# Shaping a nanobody against a Nudix hydrolase domain

The target was a Nudix hydrolase domain-containing protein from Succinivibrionaceae: MACCDRQGRFVVEVRTLSKDYAPGLLDACVGGVIQHGEDLSLAAKRELLEEIGIDADKESTDFYSLGLMKIMWADGQHFFYGYLYLAITDSITVRQQSEVSGIMYLNKTELMKLKDVCARDSVVAFEEIIKRAQDSNYLPSAVS

The starting binder was a 112-residue nanobody: EVQLVESGGGLVQAGGSLRLSCVASGITISELLLAWYRQPPGNERDWVATILDGREFHADSVKGRFTVSRDNAKNTLYLQMNSLEPEDTATYYCWDLLRKIWGQGTLVTVSS

The predicted pose of the binder on its target:
């Protein structure tokens, strides 16, 4: 999922060097393994709380489901299906979990300049999230 | 051949300051996406700071104490470390995100 504030600053994670995939690179999306048998929106809200400490059920947080997307693996040969979400909040609480080295807050223009040093699937998902959210008028005016 | 060489490490007392340098060769530093990392004794390398288009991004543990800058004429990235604490003791590395190239590191020891 993508997460931004109302000034259009996106959460970009700094991946740990211990990761098998894209070690030390940036991640344009917040996400984890969705637990089997869970409601997908509940799983996405759990990931948001666990990774960056944002409670999607607070009144200050807008949370949008943007549907399903087929995403190619980093190997260029295999695909997975991912559910796309956007969270918009008034305040971003920096809460590093064990899976990230740190967090950067980037506007869309800055983030897209760094796409070559982000995990590739995170960039693909981010671009589609922005497109679908724009088509539905979910984006803060500052994002464009 | 692209190479990164760190220098400026040493022994310093708590509350002191040091300035680390990372000199790039084989490429212009403006073409690199550079970050500072550190490896405390017995631990893994952790992100310290990144610079992008004059904006600095820092790990929470060093925010307000460390600053990053570069000098394109000297092909050098700097890490200014102030208000040093014993937990800042580590080998400090310069890292190119795009090419995944590390420098050799420079040791910083902060005594209590």
């Amino acid at each position: 999922m993508a997460c931004c504030d109302r000034q259009g600053r996106f959460v970009v994670e700094v991946r740990t060097l211990s990761k098998d995939y894209a070690p030390g690179l940036l991640d344009a999306c917040v996400g984890g393994v969705i637990q089997h048998g869970e409601d997908l929106s509940l799983a996405a809200k759990r990931e948001l709380l666990e990774e960056i400490g944002i409670d999607a059920d607070k009144e200050s947080t807008d949370f949008y489901s943007l549907g399903l997307m087929k995403i190619m693996w980093a190997d260029g040969q295999h695909f997975f299906y991912g559910y796309l979400y956007l969270a918009i909040t008034d305040s971003i609480t920096v809460r590093q979990q064990s899976e990230v080295s740190g967090i950067m807050y980037l506007n869309k223009t800055e983030l897209m300049k760094l796409k070559d040093v982000c995990a590739r699937d995170s960039v693909v998902a981010f671009e589609e999230i922005i497109k679908r959210a724009q088509d539905s008028n979910y984006l803060p005016s500052a994002v464009s | 051949e692209v190479q990164l060489v760190e220098s400026g490490g040493g022994l310093v007392q708590a509350g002191g300051s040091l300035r680390l340098s990372c000199v790039a060769s084989g490429i212009t530093i403006s073409e690199l996406l550079l970050a500072w990392y550190r490896q405390p004794p017995g631990n893994e390398r952790d992100w310290v700071a990144t610079i992008l288009d004059g904006r600095e991004f820092h790990a929470d543990s060093v925010k307000g104490r460390f600053t990053v800058s570069r000098d394109n004429a000297k092909n050098t990235l700097y890490l200014q470390m102030n208000s040093l604490e014993p937990e800042d003791t580590a080998t400090y590395y310069c890292w190119d995100l795009l090419r995944k190239i590390w420098g050799q590191g420079t040791l910083v020891t902060v005594s209590s």

Numbering runs sequentially along each chain, not by an antibody scheme. The site spanned target strands carrying Val14, Met104 and Leu106, a helix bearing Glu110, Lys113 and Leu114, and loops containing Leu17, Asp116 and Val117.

Nothing here was measured: the structures were predicted, and each mutant's outcome was inferred from its computed interface.

## CDR3 and the target's loops

The first mutant carried L98R, replacing a CDR3 leucine that rested against the target's Val117. It outperformed the starting nanobody in silico and became the working design. Arg98 formed a salt bridge with the target's Asp116, suggesting that a long, positive side chain could use a charge that leucine could not.

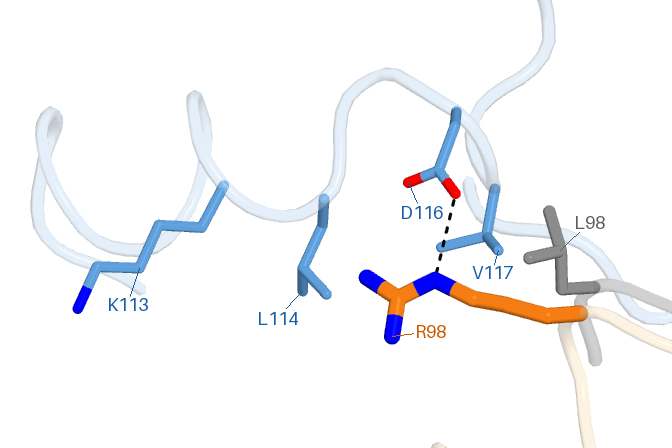
L98R near target Asp116 and Val117, with the old side chain gray, the new one orange and target residues blue. Each close-up shows one of several predicted models, with close polar atoms joined by dashes; the text goes by what most predictions agree on, which may be fewer bonds.

K100H changed a lysine that only grazed the target's Leu25. The predicted loss was large, and Lys100 stayed. The nanobody shifted, with His100 meeting target Gln96 and Ile103 and hydrogen-bonding to the Ser101 backbone. These new contacts apparently did not make up for the altered pose.

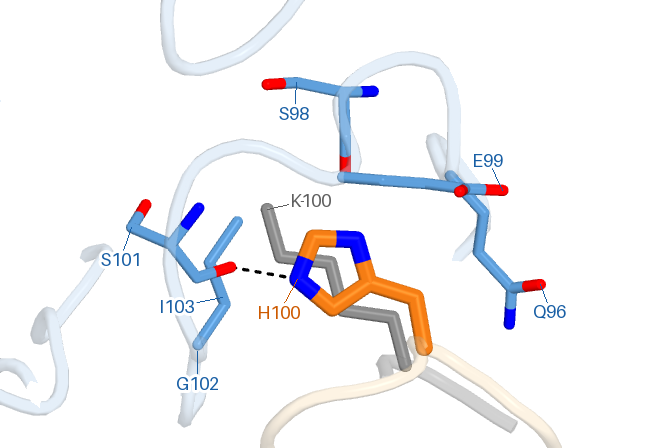
K100H near target Gln96, Ser101 and Ile103, with the old binder laid onto the new pose.

R98D reversed the charge of the arginine paired with target Asp116. This mutant underperformed badly in silico and was dropped. It could not be placed reliably, plausibly because two acidic side chains would repel where a salt bridge had been.

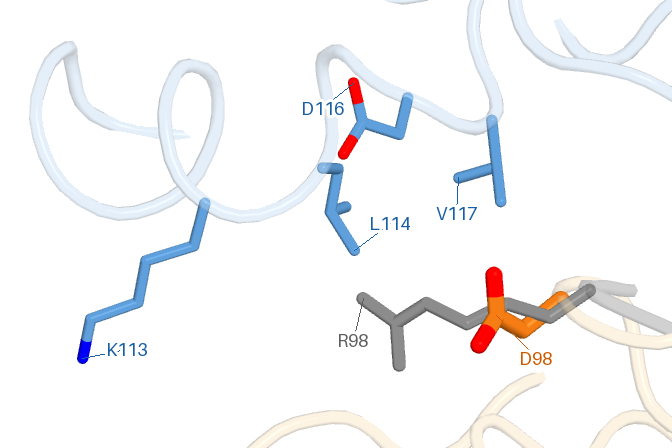
R98D beside target Lys113, Asp116 and Val117.

## Where CDR2 and CDR3 met the strands

H58W and W95Y altered two peripheral residues, which brushed the target's Ile103 and Gly24, respectively. The pair brought a predicted gain, and both entered the working design. Neither new side chain held a consistent target contact, though the binder's Leu52 now reached target Glu110. The contacts did not clearly explain the gain or single out either substitution.

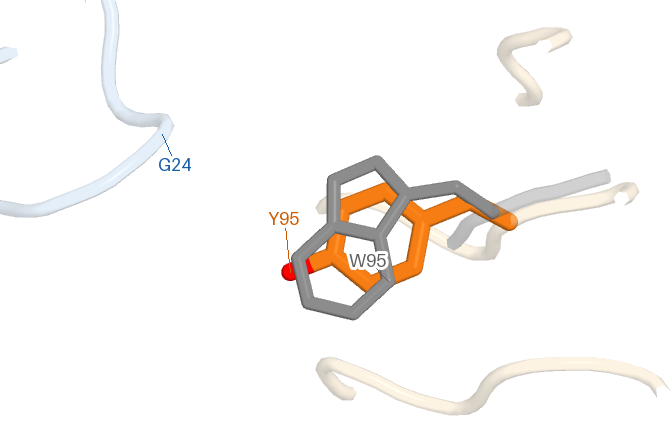
W95Y beside target Gly24.

Next, F57I and L97V trimmed two hydrophobic residues: Phe57 lay across target Met104 and Leu106, while Leu97 touched Val117. A large predicted loss followed, and neither was kept. No dependable pose emerged. Smaller, beta-branched side chains may have covered this nonpolar surface poorly, though either could have been responsible.

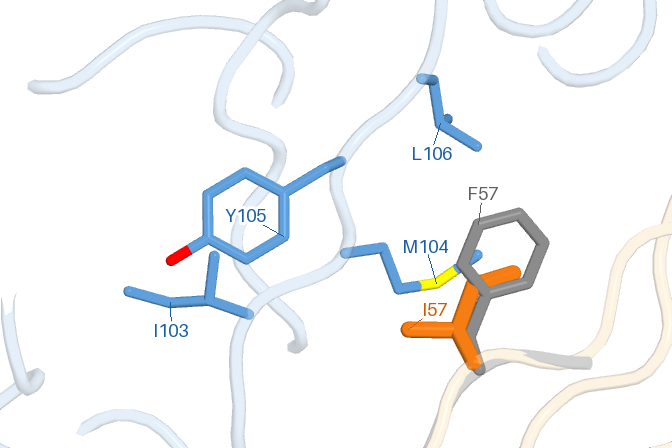
F57I near target Met104 and Leu106, with the mutant laid onto the earlier pose.

## Around the target's helix

T50K and L52H replaced CDR2 residues that sat against the target, Thr50 on Met104 and Leu52 on Glu110 and Leu114. In silico, the mutant greatly underperformed the working design and was discarded. Its placement was uncertain, but a charge beside methionine and a polar ring beside leucine may have been costly to bury.

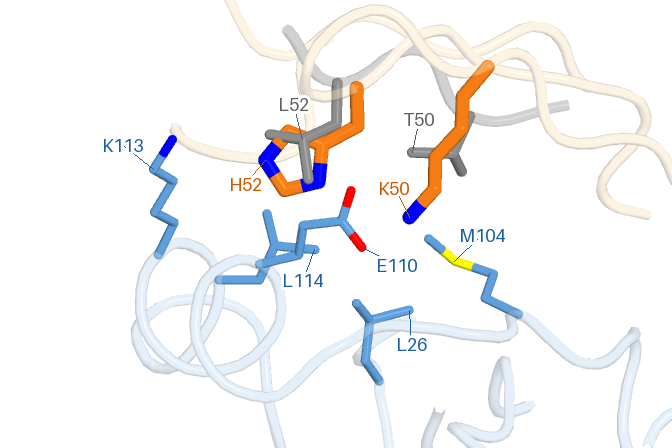
T50K and L52H near target Met104, Glu110 and Leu114, with the mutant laid onto the earlier pose.

D53I and R98H involved two salt bridges: Asp53 paired with target Lys113, and Arg98 with Asp116. By now the arginine also touched Val117 and hydrogen-bonded to the Lys113 backbone. The result was a steep predicted loss, so both residues stayed. In a shifted pose, Ile53 had no stable partner, His98 kept only Val117, and Leu52 left target Glu110. Losing both charge pairs probably contributed.

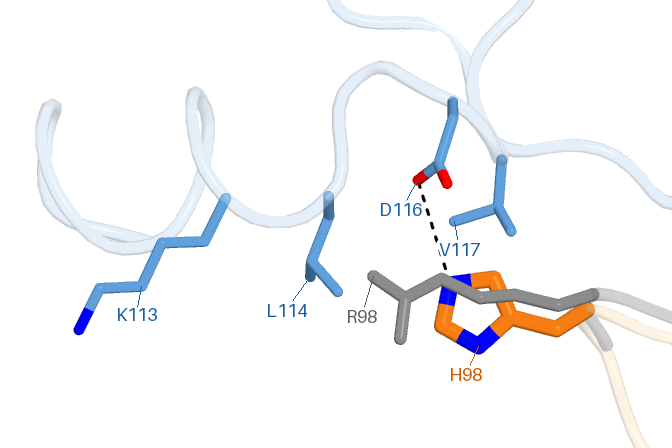
R98H beside target Lys113, Asp116 and Val117.

In CDR1, E31S replaced a glutamate with no lasting target contact. The prediction was essentially unchanged, and the working design kept Glu31. Serine found no partner either, consistent with a position outside the interface.

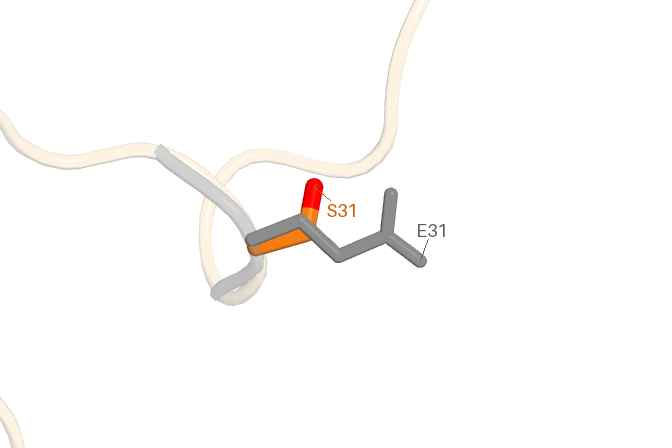
E31S, with no target residue close enough to be drawn.

D53T and F57W came together, changing the aspartate paired with target Lys113 and the phenylalanine over Met104 and Leu106. This mutant outperformed the working design in silico, and both substitutions were carried forward. Trp57 kept the hydrophobic contacts and added a hydrogen bond to the target's Tyr105 backbone, while Thr53 made no regular contact. The binder's Trp47 traded target Ser101 for Ile103, and Leu52 came away from the helix.

Tryptophan offers a broad ring with a hydrogen-bond donor, which may have outweighed the missing salt bridge, although neither substitution was tested alone.

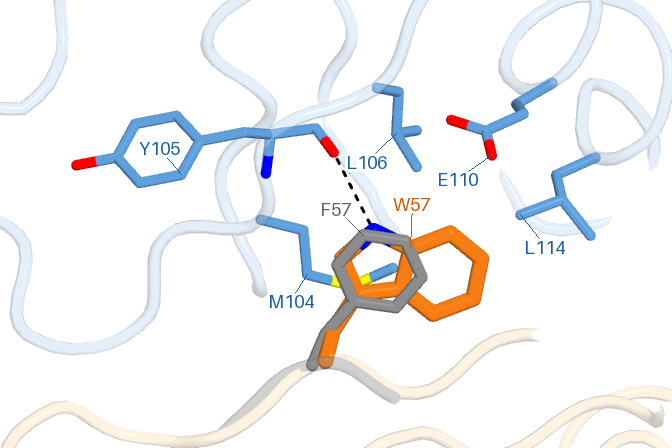
F57W beside target Met104, Tyr105 and Leu106.

## The surface from Met104 to Val117

L33P was paired with R98S. Leu33 covered target Leu114 and Val117, while Arg98 held Asp116 and the Lys113 backbone. The mutant underperformed in silico and was set aside. Pro33 retained only Leu114, and Ser98 merely skimmed Val117. Leu52 and Trp57 gained helix contacts, but Trp47 lost target Ile103, and a salt bridge between binder Asp60 and target Arg95 disappeared. Both replacements probably lacked the reach to engage the loop.

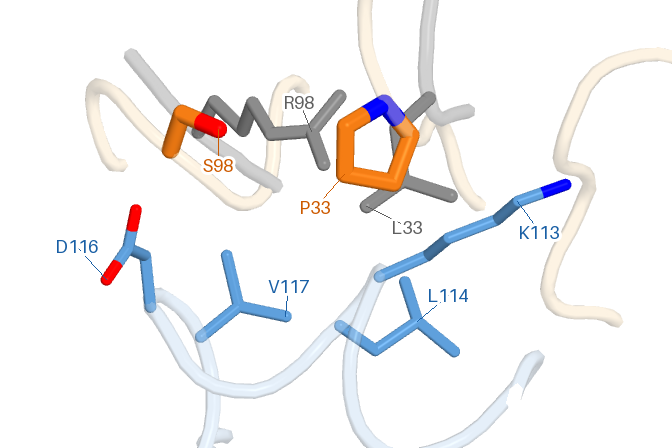
L33P and R98S near target Leu114, Asp116 and Val117.

L33I and L97V exchanged the leucine on target Leu114 and Val117 and another that now only brushed Val117. A predicted loss left the working design as it was. Ile33 kept both partners, Val97 settled against Val117, and Leu52 regained Leu114. Arg98, however, lost its backbone hydrogen bond and close packing with Asp116, so the cost may have been indirect.

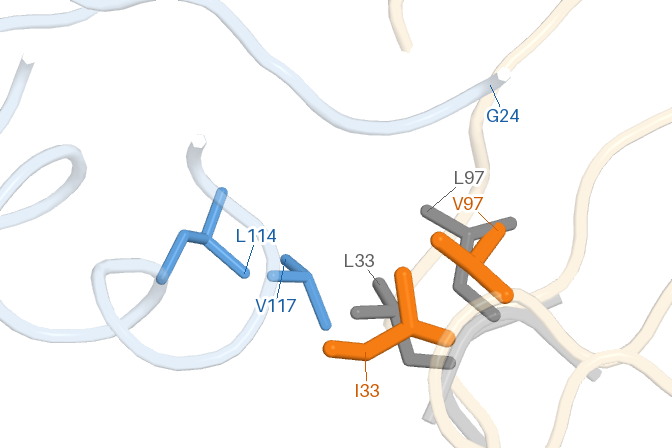
L33I and L97V near target Gly24, Leu114 and Val117.

W57F and R98S replaced the tryptophan on the target's Met104-to-Leu106 strand and the arginine at Lys113 and Asp116. This combination underperformed by a wide margin in silico and was not retained. Phe57 still lay along the strand, without the hydrogen bond, and Ser98 hardly reached Val117. Trp47 swapped target Ile103 and Met104 for Ser101, while Leu52 regained Leu114. Giving up polar anchors in two places likely mattered.

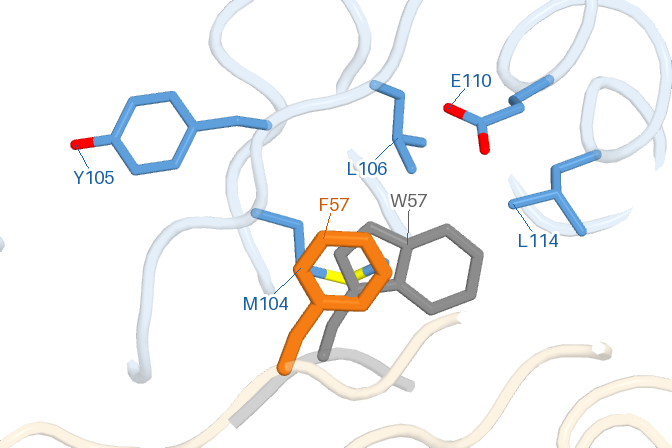
W57F beside target Met104, Tyr105 and Leu106.

With L52F and L97N, the old residues were lightly engaged: Leu52 had no persistent partner, and Leu97 grazed target Val117. The outcome was a predicted loss, and both leucines remained. Phe52 reached target Leu114, while Asn97 made only glancing contact with Gly24 and Val117. An unpaired amide near nonpolar surface may have been unfavorable, but the contacts did not settle the cause.

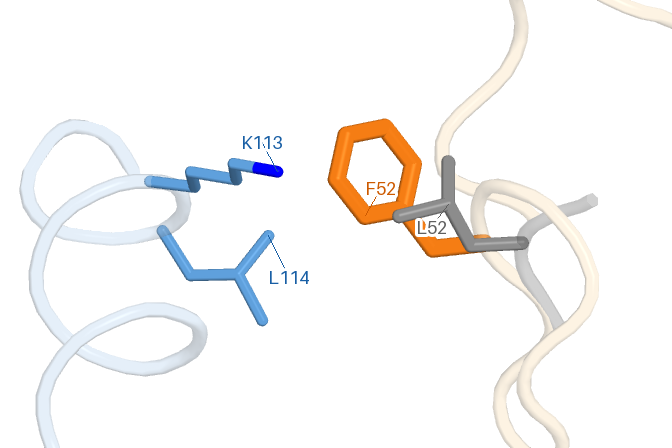
L52F beside target Lys113 and Leu114.

W57K and R98N replaced the ring over target Met104 and Leu106 and the partner of Asp116. A large predicted loss kept this mutant out of the working design, and no trustworthy pose was available. Lysine presumably suited the hydrophobic patch poorly, while neutral asparagine could not form the salt bridge.

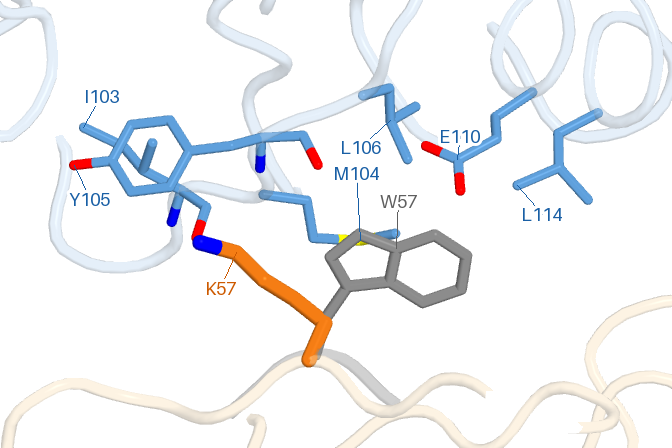
W57K near target Met104, Tyr105 and Leu106, with the mutant laid onto the earlier pose.

L33W and L52Y put aromatic rings in place of Leu33, which touched target Leu114 and Val117, and the unengaged Leu52. The mutant underperformed sharply in silico and was dropped. Trp33 contacted only Leu114, and Tyr52 just brushed Lys113. Binder Arg55 and Arg98 lost their packing with target Glu110 and Asp116, respectively, suggesting that the added bulk disturbed its neighbors.

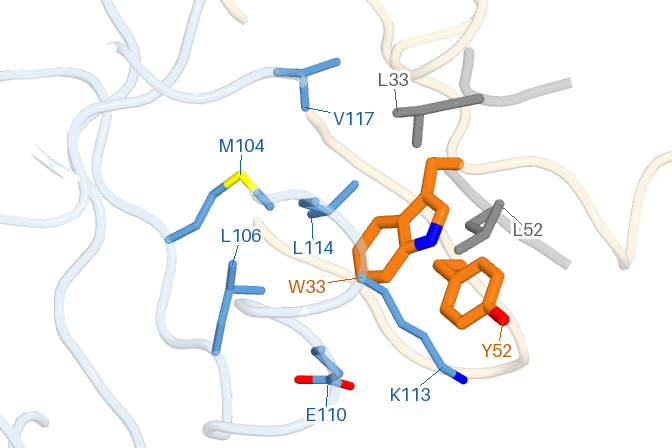
L33W and L52Y near target Lys113, Leu114 and Val117.

## The rim beside Leu25

K100Q put a neutral amide in place of the lysine skimming target Leu25. It gave a predicted loss and was not adopted. Gln100 made the same faint contact, but the pose moved, separating binder Trp47 from target Ile103 and binder Asp60 from target Arg95. Since histidine had also shifted the pose, lysine's charge may have helped orient the nanobody, though its direct contacts did not show how.

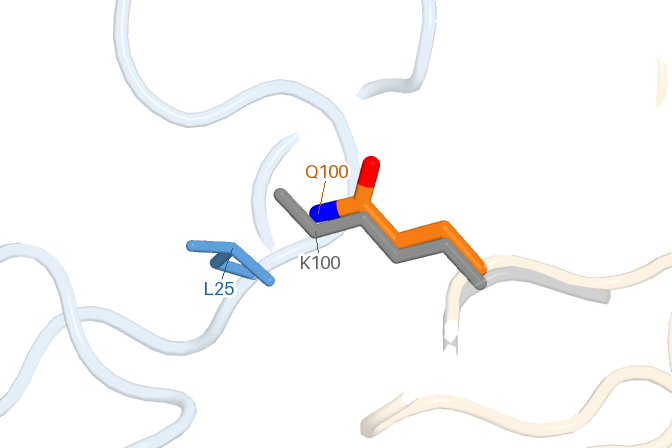
K100Q beside target Leu25.

## The interface as a whole

The best design carried L98R, H58W, W95Y, D53T and F57W. It far outperformed the starting nanobody in silico, with a confidently predicted interface.

Its sequence was: EVQLVESGGGLVQAGGSLRLSCVASGITISELLLAWYRQPPGNERDWVATILTGREWWADSVKGRFTVSRDNAKNTLYLQMNSLEPEDTATYYCYDLRRKIWGQGTLVTVSS

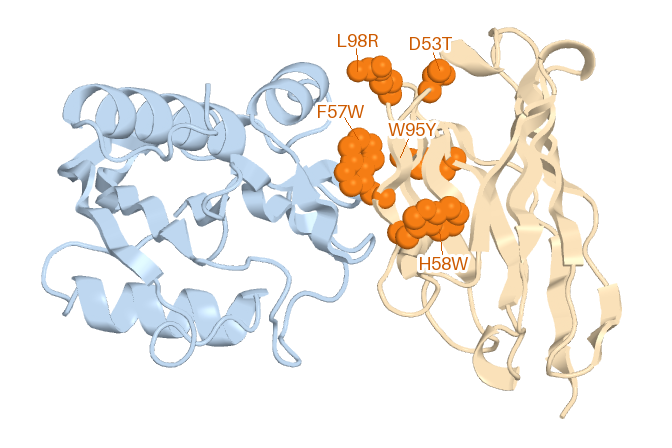
The final complex, with the target pale blue, the binder pale orange and side chains that differ from the start shown as orange spheres.

The predictions favored a long, positive side chain at binder position 98, where arginine engaged target Asp116 and the Lys113 backbone. This was the clearest preference, supported by single substitutions. They also favored an aromatic at 57, with tryptophan covering target Met104 and Leu106 and hydrogen-bonding to the Tyr105 backbone, although that evidence came from paired substitutions.

Around these anchors, Leu33 covered target Leu114 and Val117, and Thr50 met Met104. Other contacts were never tested by substitution: Arg55 and Asp60 formed salt bridges with target Glu110 and Arg95, Trp47 lay across the strands, and framework Tyr37, Arg45 and Trp102 gathered around target Leu17.

For this target, the predictions favored keeping those anchors, along with Lys100 and the leucines at 33, 52 and 97. They argued against acidic or short side chains at 98 and, less certainly, against lysine at 50 or 57 and bulky rings at both 33 and 52.